Biochemist: The target is a bacterial OmpR/PhoB-type domain-containing protein, with the sequence MTKQEIKLLKYFVENEGRVIPRSELLEKIWGLPGHINTRAPDQFIRRLRKTFEPDPAQPKYFLTIRDAGYRFVSDTETS

The starting binder is a nanobody, numbered sequentially along its chain: QVQLVESGGGLVQAGGSLRLSCAASGSTFDDLNVGWYRQAPGKQRDFLAVIPDDGYEIYADSVKGRFTISRDNAKNTAYLQMNSLKVEDTAVYYCAAFDLFYRGPMYWGQGTQVTVSS

Structure prediction before any mutation:
Amino acid sequence: MTKQEIKLLKYFVENEGRVIPRSELLEKIWGLPGHINTRAPDQFIRRLRKTFEPDPAQPKYFLTIRDAGYRFVSDTETS
Amino acid sequence: QVQLVESGGGLVQAGGSLRLSCAASGSTFDDLNVGWYRQAPGKQRDFLAVIPDDGYEIYADSVKGRFTISRDNAKNTAYLQMNSLKVEDTAVYYCAAFDLFYRGPMYWGQGTQVTVSS
């Protein structure tokens, strides 16, 4: 993993369960103004999914929350 | 501490090209997102481009297709190739760095003047 990818992963792990807006990711992970038009957060999320999801096309850990951002959840035991 | 020194600014005619350099010292260059901003008289400092350690280039819409950011980690240097320059590109250009592991302040160079004449 690149250093940029590790930084993104650590931020999601530190904020497990919270929906993180794309603007926040731009500011905290890239050091950019949050309004910059770029697909970098989306592409880096895709890279994380490729690394950690059993099926990147059907993610269960790195979730897209439509119109709000991205959310990380860890596996939790179910019934 | 990170120290950044810009060079390559100057006077250029509209339509011309210029390459800016940013030499970094005082830290591991590979730990930095390195970017370029500019500030025209009476305006706020504007984002232009950034390049993280993996080389995924990010550009402001206003300069896409004309400006190219790159980095040479062996030389601890980042570059901004500026093509098709316009009078509106006249500004002080700043190199900036953001540490990938610490969400501290941006590090800034002293700036280099770019003047585009028609």

Where does it sit?

Structural biologist: On a patch combining the target's helical residues, including K3, Q4, W30, F44 and R47, with loop residues such as G31, L32 and T38. All structures and binding outcomes here are model predictions, so experiments might disagree.

Biochemist: What does V50I+F98I+Y102N do to the nanobody?

Structural biologist: Predicted binding is reduced, so the starting design remains the running best. In CDR2, I50 keeps valine's contact with target L32. In CDR3, F98 lies against target K28, W30 and G31, whereas I98 only grazes the last two, and position 102 stays peripheral. Framework D61 also loses its hydrogen bond to target N37. Either loss might contribute.

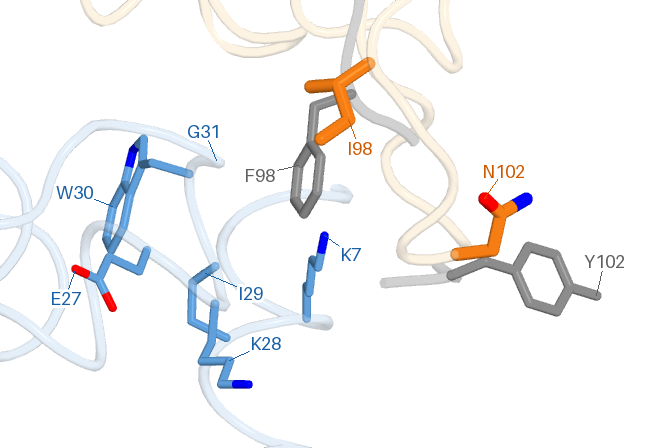
F98I and Y102N near target K7, W30 and G31, with old side chains gray, new ones orange and target residues blue. Each close-up shows one of several predicted models, with close polar atoms joined by dashes; only those that persist from model to model count as bonds in the text.

Biochemist: How about N33A+P52L+M106K?

Structural biologist: That design is far less likely to bind, by the model. N33 in CDR1 hydrogen-bonds to target Q4 and the W30 backbone, which alanine's methyl cannot do. P52 rests on target Q4, and M106 skims target G31. The variant has no reliable placement, so its contacts are unknown.

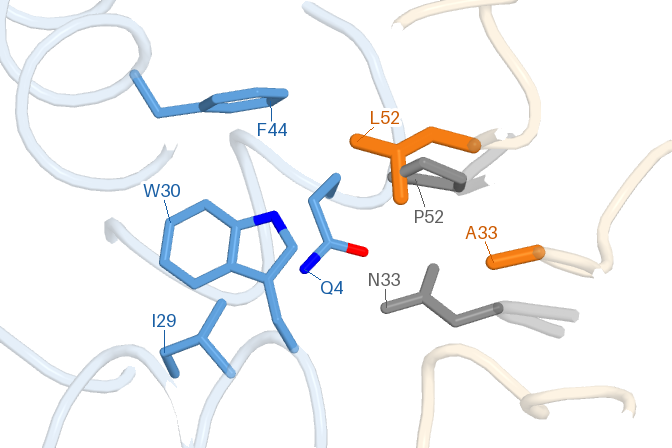
P52L and N33A beside target Q4, W30 and F44.

Biochemist: And V50Q+I58H+R103M?

Structural biologist: It is expected to be a much weaker binder, with no trustworthy pose. V50 and I58 both cover target L32, and I58 also reaches target W30, T38 and A40. Polar replacements may suit that greasy surface poorly. Methionine also cannot keep R103's salt bridge to target E14.

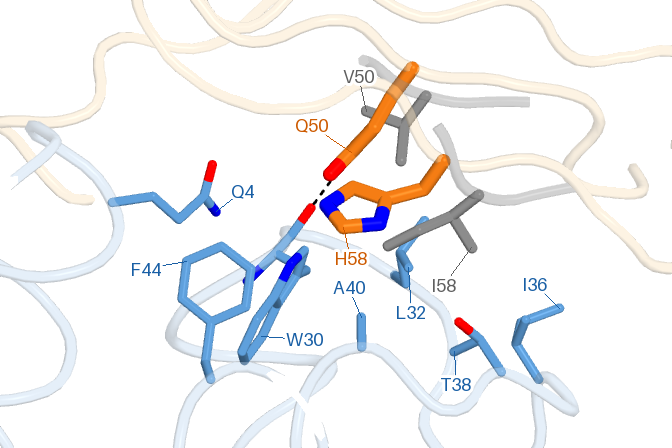
I58H and V50Q near target W30, L32, T38 and A40.

Biochemist: What comes of N33Q+D54T+Y56H?

Structural biologist: The combination is predicted to be severely damaging, and the model cannot settle on a complex. Threonine removes the charge that pairs D54 with target R47. Histidine offers less surface than Y56, which lies across target A40, Q43 and F44, and glutamine may overshoot N33's hydrogen-bond partners.

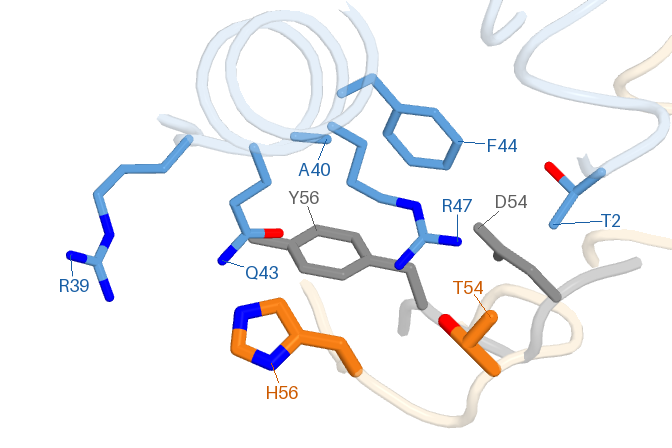
Y56H and D54T facing target Q43, F44 and R47.

Biochemist: What about F98L+Y102L+R103T, all in CDR3?

Structural biologist: Predicted binding is improved, and this becomes the running best. The contacts don't readily explain why. L98 touches the target's W30 region more lightly than phenylalanine, L102 still only brushes target K7, and T103 gives up arginine's contacts with target Y11 and E14. Binder D30 does gain a backbone hydrogen bond to target K3. The E14 salt bridge appears dispensable.

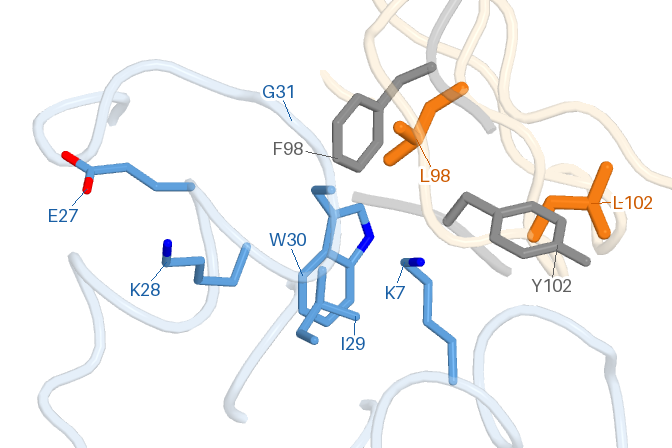
F98L and Y102L near target K7, I29, W30 and G31.

Biochemist: Building on that, how does N33D+D53E+I58V fare?

Structural biologist: By the model, binding becomes much less likely, and no pose is dependable. Aspartate lacks the hydrogen-bond donor that N33 can offer target Q4. Glutamate lengthens D53, which hydrogen-bonds to the backbone of target K3 and Q4, while valine trims I58's hydrophobic reach. Even conservative swaps may upset a close fit.

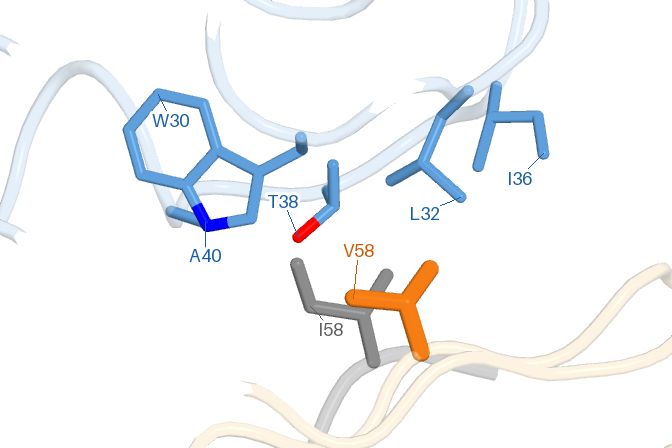
I58V beside target W30, L32, T38 and A40.

Biochemist: And D30Q+D53Q?

Structural biologist: I expect a weaker binder from the prediction. Q30 loses the backbone hydrogen bond to target K3, and Q53 only skims the stretch that aspartate grips. Binder P52, Y56 and I58 lose contact with target Q4, F44 and W30 respectively, despite a few gains elsewhere. Short acidic side chains may suit this lysine-bearing helix end better.

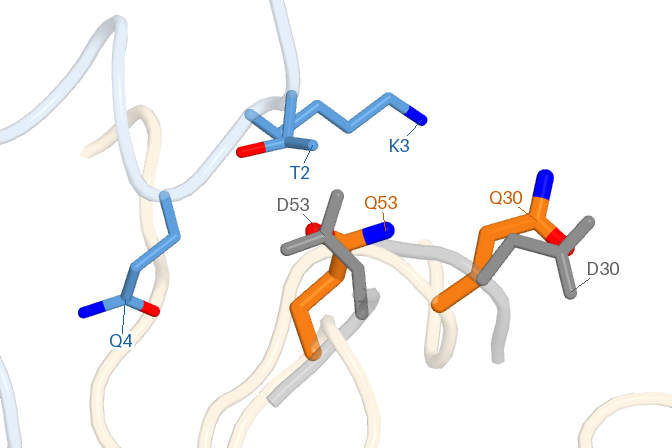
D53Q and D30Q near target T2, K3 and Q4.

Biochemist: What happens with N33D+D54S+F101Y?

Structural biologist: Predicted binding is sharply reduced, leaving no credible arrangement. Serine relieves D54's closeness to the like-charged target E5 but sacrifices the salt bridge to target R47. N33 again loses its amide, and F101, against target K3, gains a hydroxyl. Their effects can't be separated.

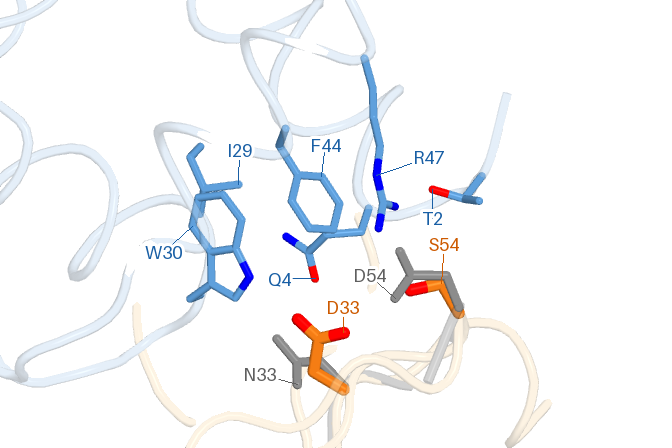
D54S and N33D near target Q4, F44 and R47, with the variant overlaid on the earlier design's pose.

Biochemist: How does P52H+Y56S+Y59T compare?

Structural biologist: It is predicted to be highly damaging, and its position on the target is uncertain. Serine removes the ring covering target A40, Q43 and F44, a plausible cost. Histidine adds polar bulk beside target Q4, while Y59 has only glancing contacts with target I36 and N37 to lose.

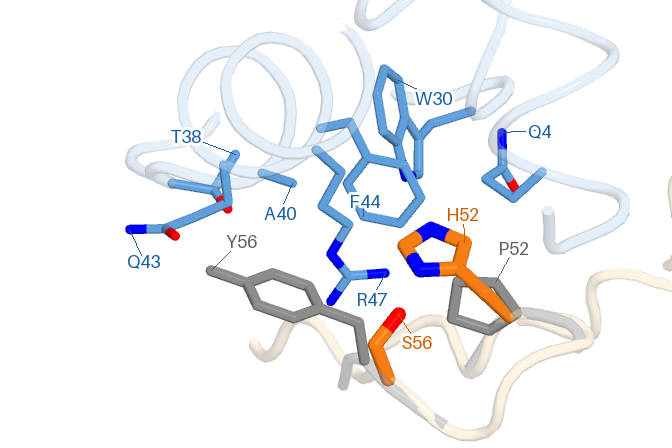
Y56S and P52H near target Q4, Q43 and F44, superimposed on the earlier design's pose.

Biochemist: And Y56D+T103D+M106K?

Structural biologist: The model makes this far less likely to bind and offers no firm pose. Aspartate replaces Y56's ring with a small charge beside target F44, probably a poor match. T103 has no lasting target contact, while lysine brings charge to where M106 rests on target G31.

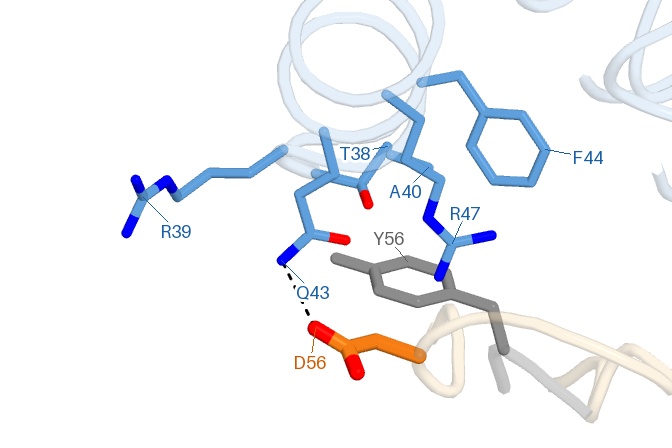
Y56D facing target A40, Q43, F44 and R47.

Biochemist: What about I58V+L100K?

Structural biologist: A much weaker binder is expected, without a convincing complex. L100 lies against target K3 and Q4, so lysine there could repel the target's own lysine. Valine may also leave a gap where I58 meets target L32, T38 and A40.

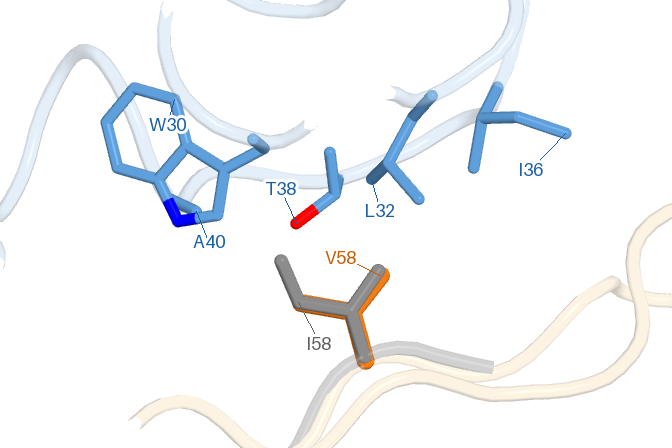
I58V near target L32, T38 and A40, with the variant placed on the earlier design's pose.

Biochemist: And D31E+P52L?

Structural biologist: This pair is predicted to be advantageous and is carried forward in the running best. In CDR1, E31 leans on target K3 instead of forming aspartate's salt bridge. L52 trades proline's contact with target Q4 for target W30 and F44, although I58 leaves that tryptophan and binder D30 loses its hydrogen bond. Leucine nestling against two aromatic rings is a plausible gain, though the swaps come together. The earlier setback with P52L may therefore reflect its companions.

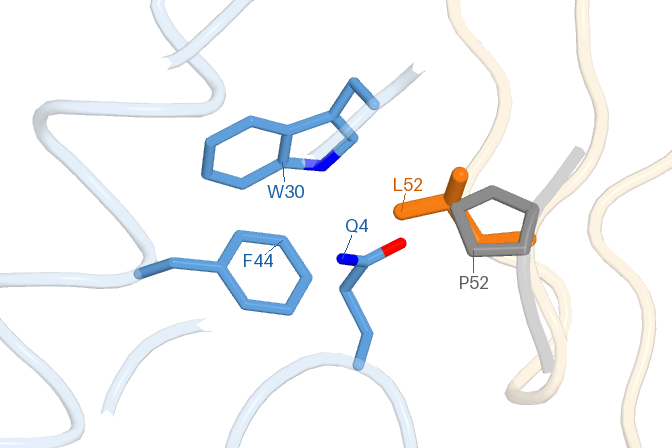
P52L among target Q4, W30 and F44.

Biochemist: From there, what does V50R+I58V give?

Structural biologist: Greatly reduced predicted binding, with no clear docking position. Both positions contact target L32. Arginine would push a long, charged side chain against that leucine while valine withdraws some nonpolar surface.

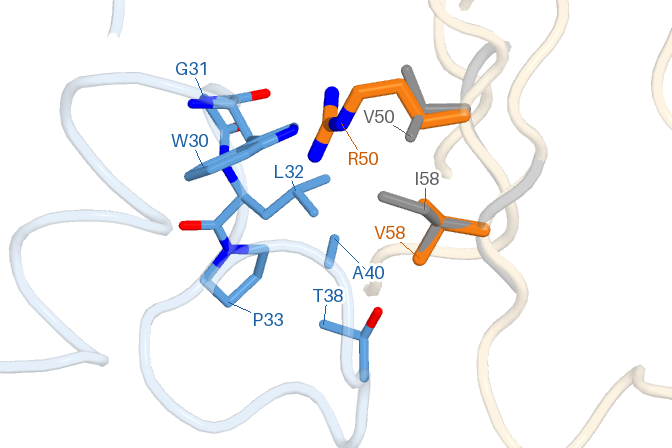
I58V and V50R around target L32, overlaid on the earlier design's pose.

Biochemist: How about N33G+D53E+I58E?

Structural biologist: That is predicted to be very damaging, and the pose is unresolved. Glycine has no side chain to bond with target Q4, and E53 may be too long for aspartate's bond to the target K3 backbone. E58 would risk burying a charge against target L32 and A40.

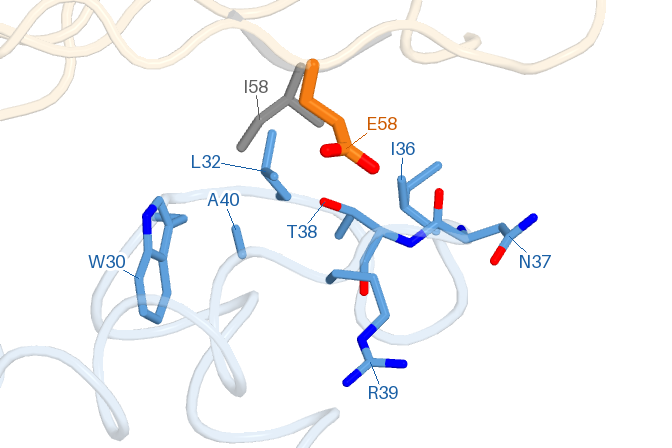
I58E near target L32, T38 and A40, shown on the earlier design's pose.

Biochemist: And N33D+D54G+F101L?

Structural biologist: Binding is much less likely, according to the model, which finds no reliable fit. Glycine abandons D54's contacts with target T2 and R47, aspartate alters N33's pairing with target Q4, and leucine removes the ring against target K3. Any of these could matter.

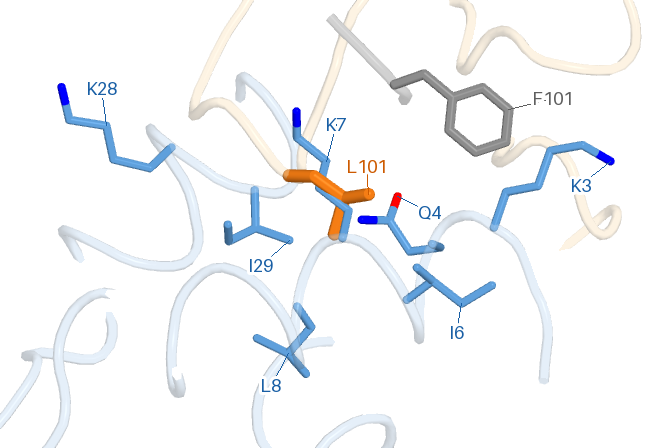
F101L near target K3, Q4 and K7, superimposed on the earlier design's pose.

Biochemist: What does E31D+L52P+M106K do?

Structural biologist: It is expected to be a far weaker binder. D31 regains the salt bridge to target K3, and K106 hydrogen-bonds to the target G31 backbone. But P52 returns to target Q4, leaving W30 and F44. Binder L98 also loses target W30, and D54 sits near target E5 again. Added polar bonds seem not to make up for the lost packing on tryptophan, though K106 could itself be costly.

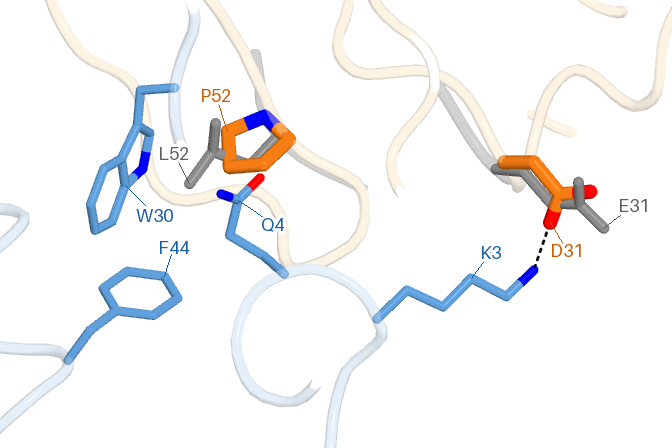
L52P and E31D near target K3, Q4, W30 and F44.

Biochemist: What about Y59D+L98P?

Structural biologist: Predicted binding falls steeply. D59 loses tyrosine's faint touch on target N37, and P98 only grazes target W30, where leucine sits snugly. Binder D53 and L100 lose contacts with target K3, and I58 leaves target L32. Proline's constrained backbone may reshape CDR3 and shift the whole interface.

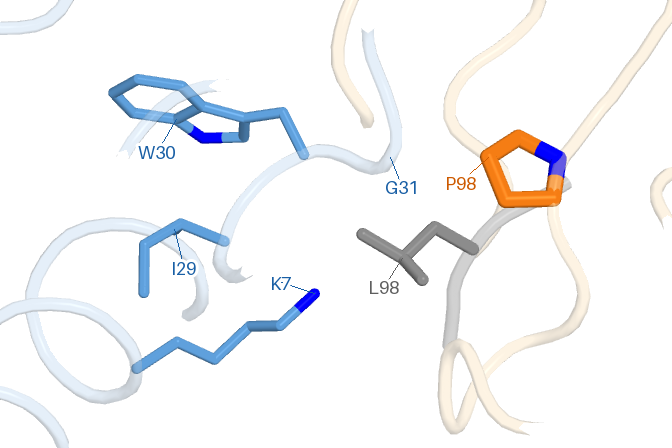
L98P beside target I29, W30 and G31.

Biochemist: And D53E+D54W+L98Y?

Structural biologist: These swaps are predicted to be severely damaging, with no dependable pose. Tryptophan cannot replace D54's salt bridge to target R47, glutamate lengthens the side chain at the target K3 backbone, and tyrosine adds bulk beside target W30. Since the starting design has a ring at 98, aromaticity there is an unconvincing culprit.

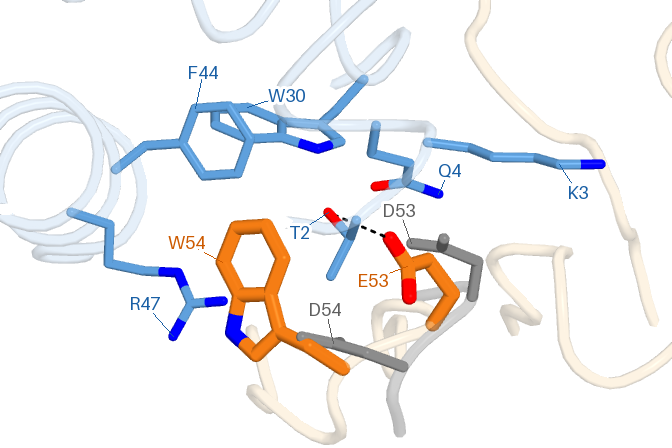
D53E and D54W near target K3, F44 and R47.

Biochemist: Which design comes out best overall?

Structural biologist: The one carrying D31E+P52L+F98L+Y102L+R103T. Its predicted binding is far better than the start's, with moderate confidence in the interface. Its sequence is QVQLVESGGGLVQAGGSLRLSCAASGSTFDELNVGWYRQAPGKQRDFLAVILDDGYEIYADSVKGRFTISRDNAKNTAYLQMNSLKVEDTAVYYCAALDLFLTGPMYWGQGTQVTVSS

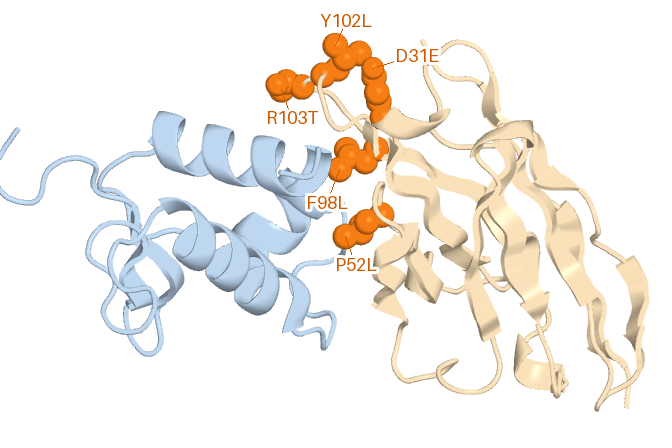
The final complex, with the target pale blue, the binder pale orange and side chains differing from the start as orange spheres.

Biochemist: So what does this target want from a binder?

Structural biologist: The predictions favor a hydrophobic center: binder L52 against target W30 and F44, Y56 on that phenylalanine, L98 on the tryptophan, and F47, V50 and I58 around target L32. Around it, they favor short polar side chains, with binder N33 bonding to target Q4, D53 to the target K3 backbone and D54 to target R47. Binder E31, L100 and F101 flank target K3, whereas salt bridges from positions 31 and 103 appear optional.

They disfavor charged or polar replacements at 50 and 58, shrinking Y56 or I58, altering N33, D53 or D54, proline at 98, and lysine at 100 or 106. Every design combines swaps, so these single-position preferences remain inferences.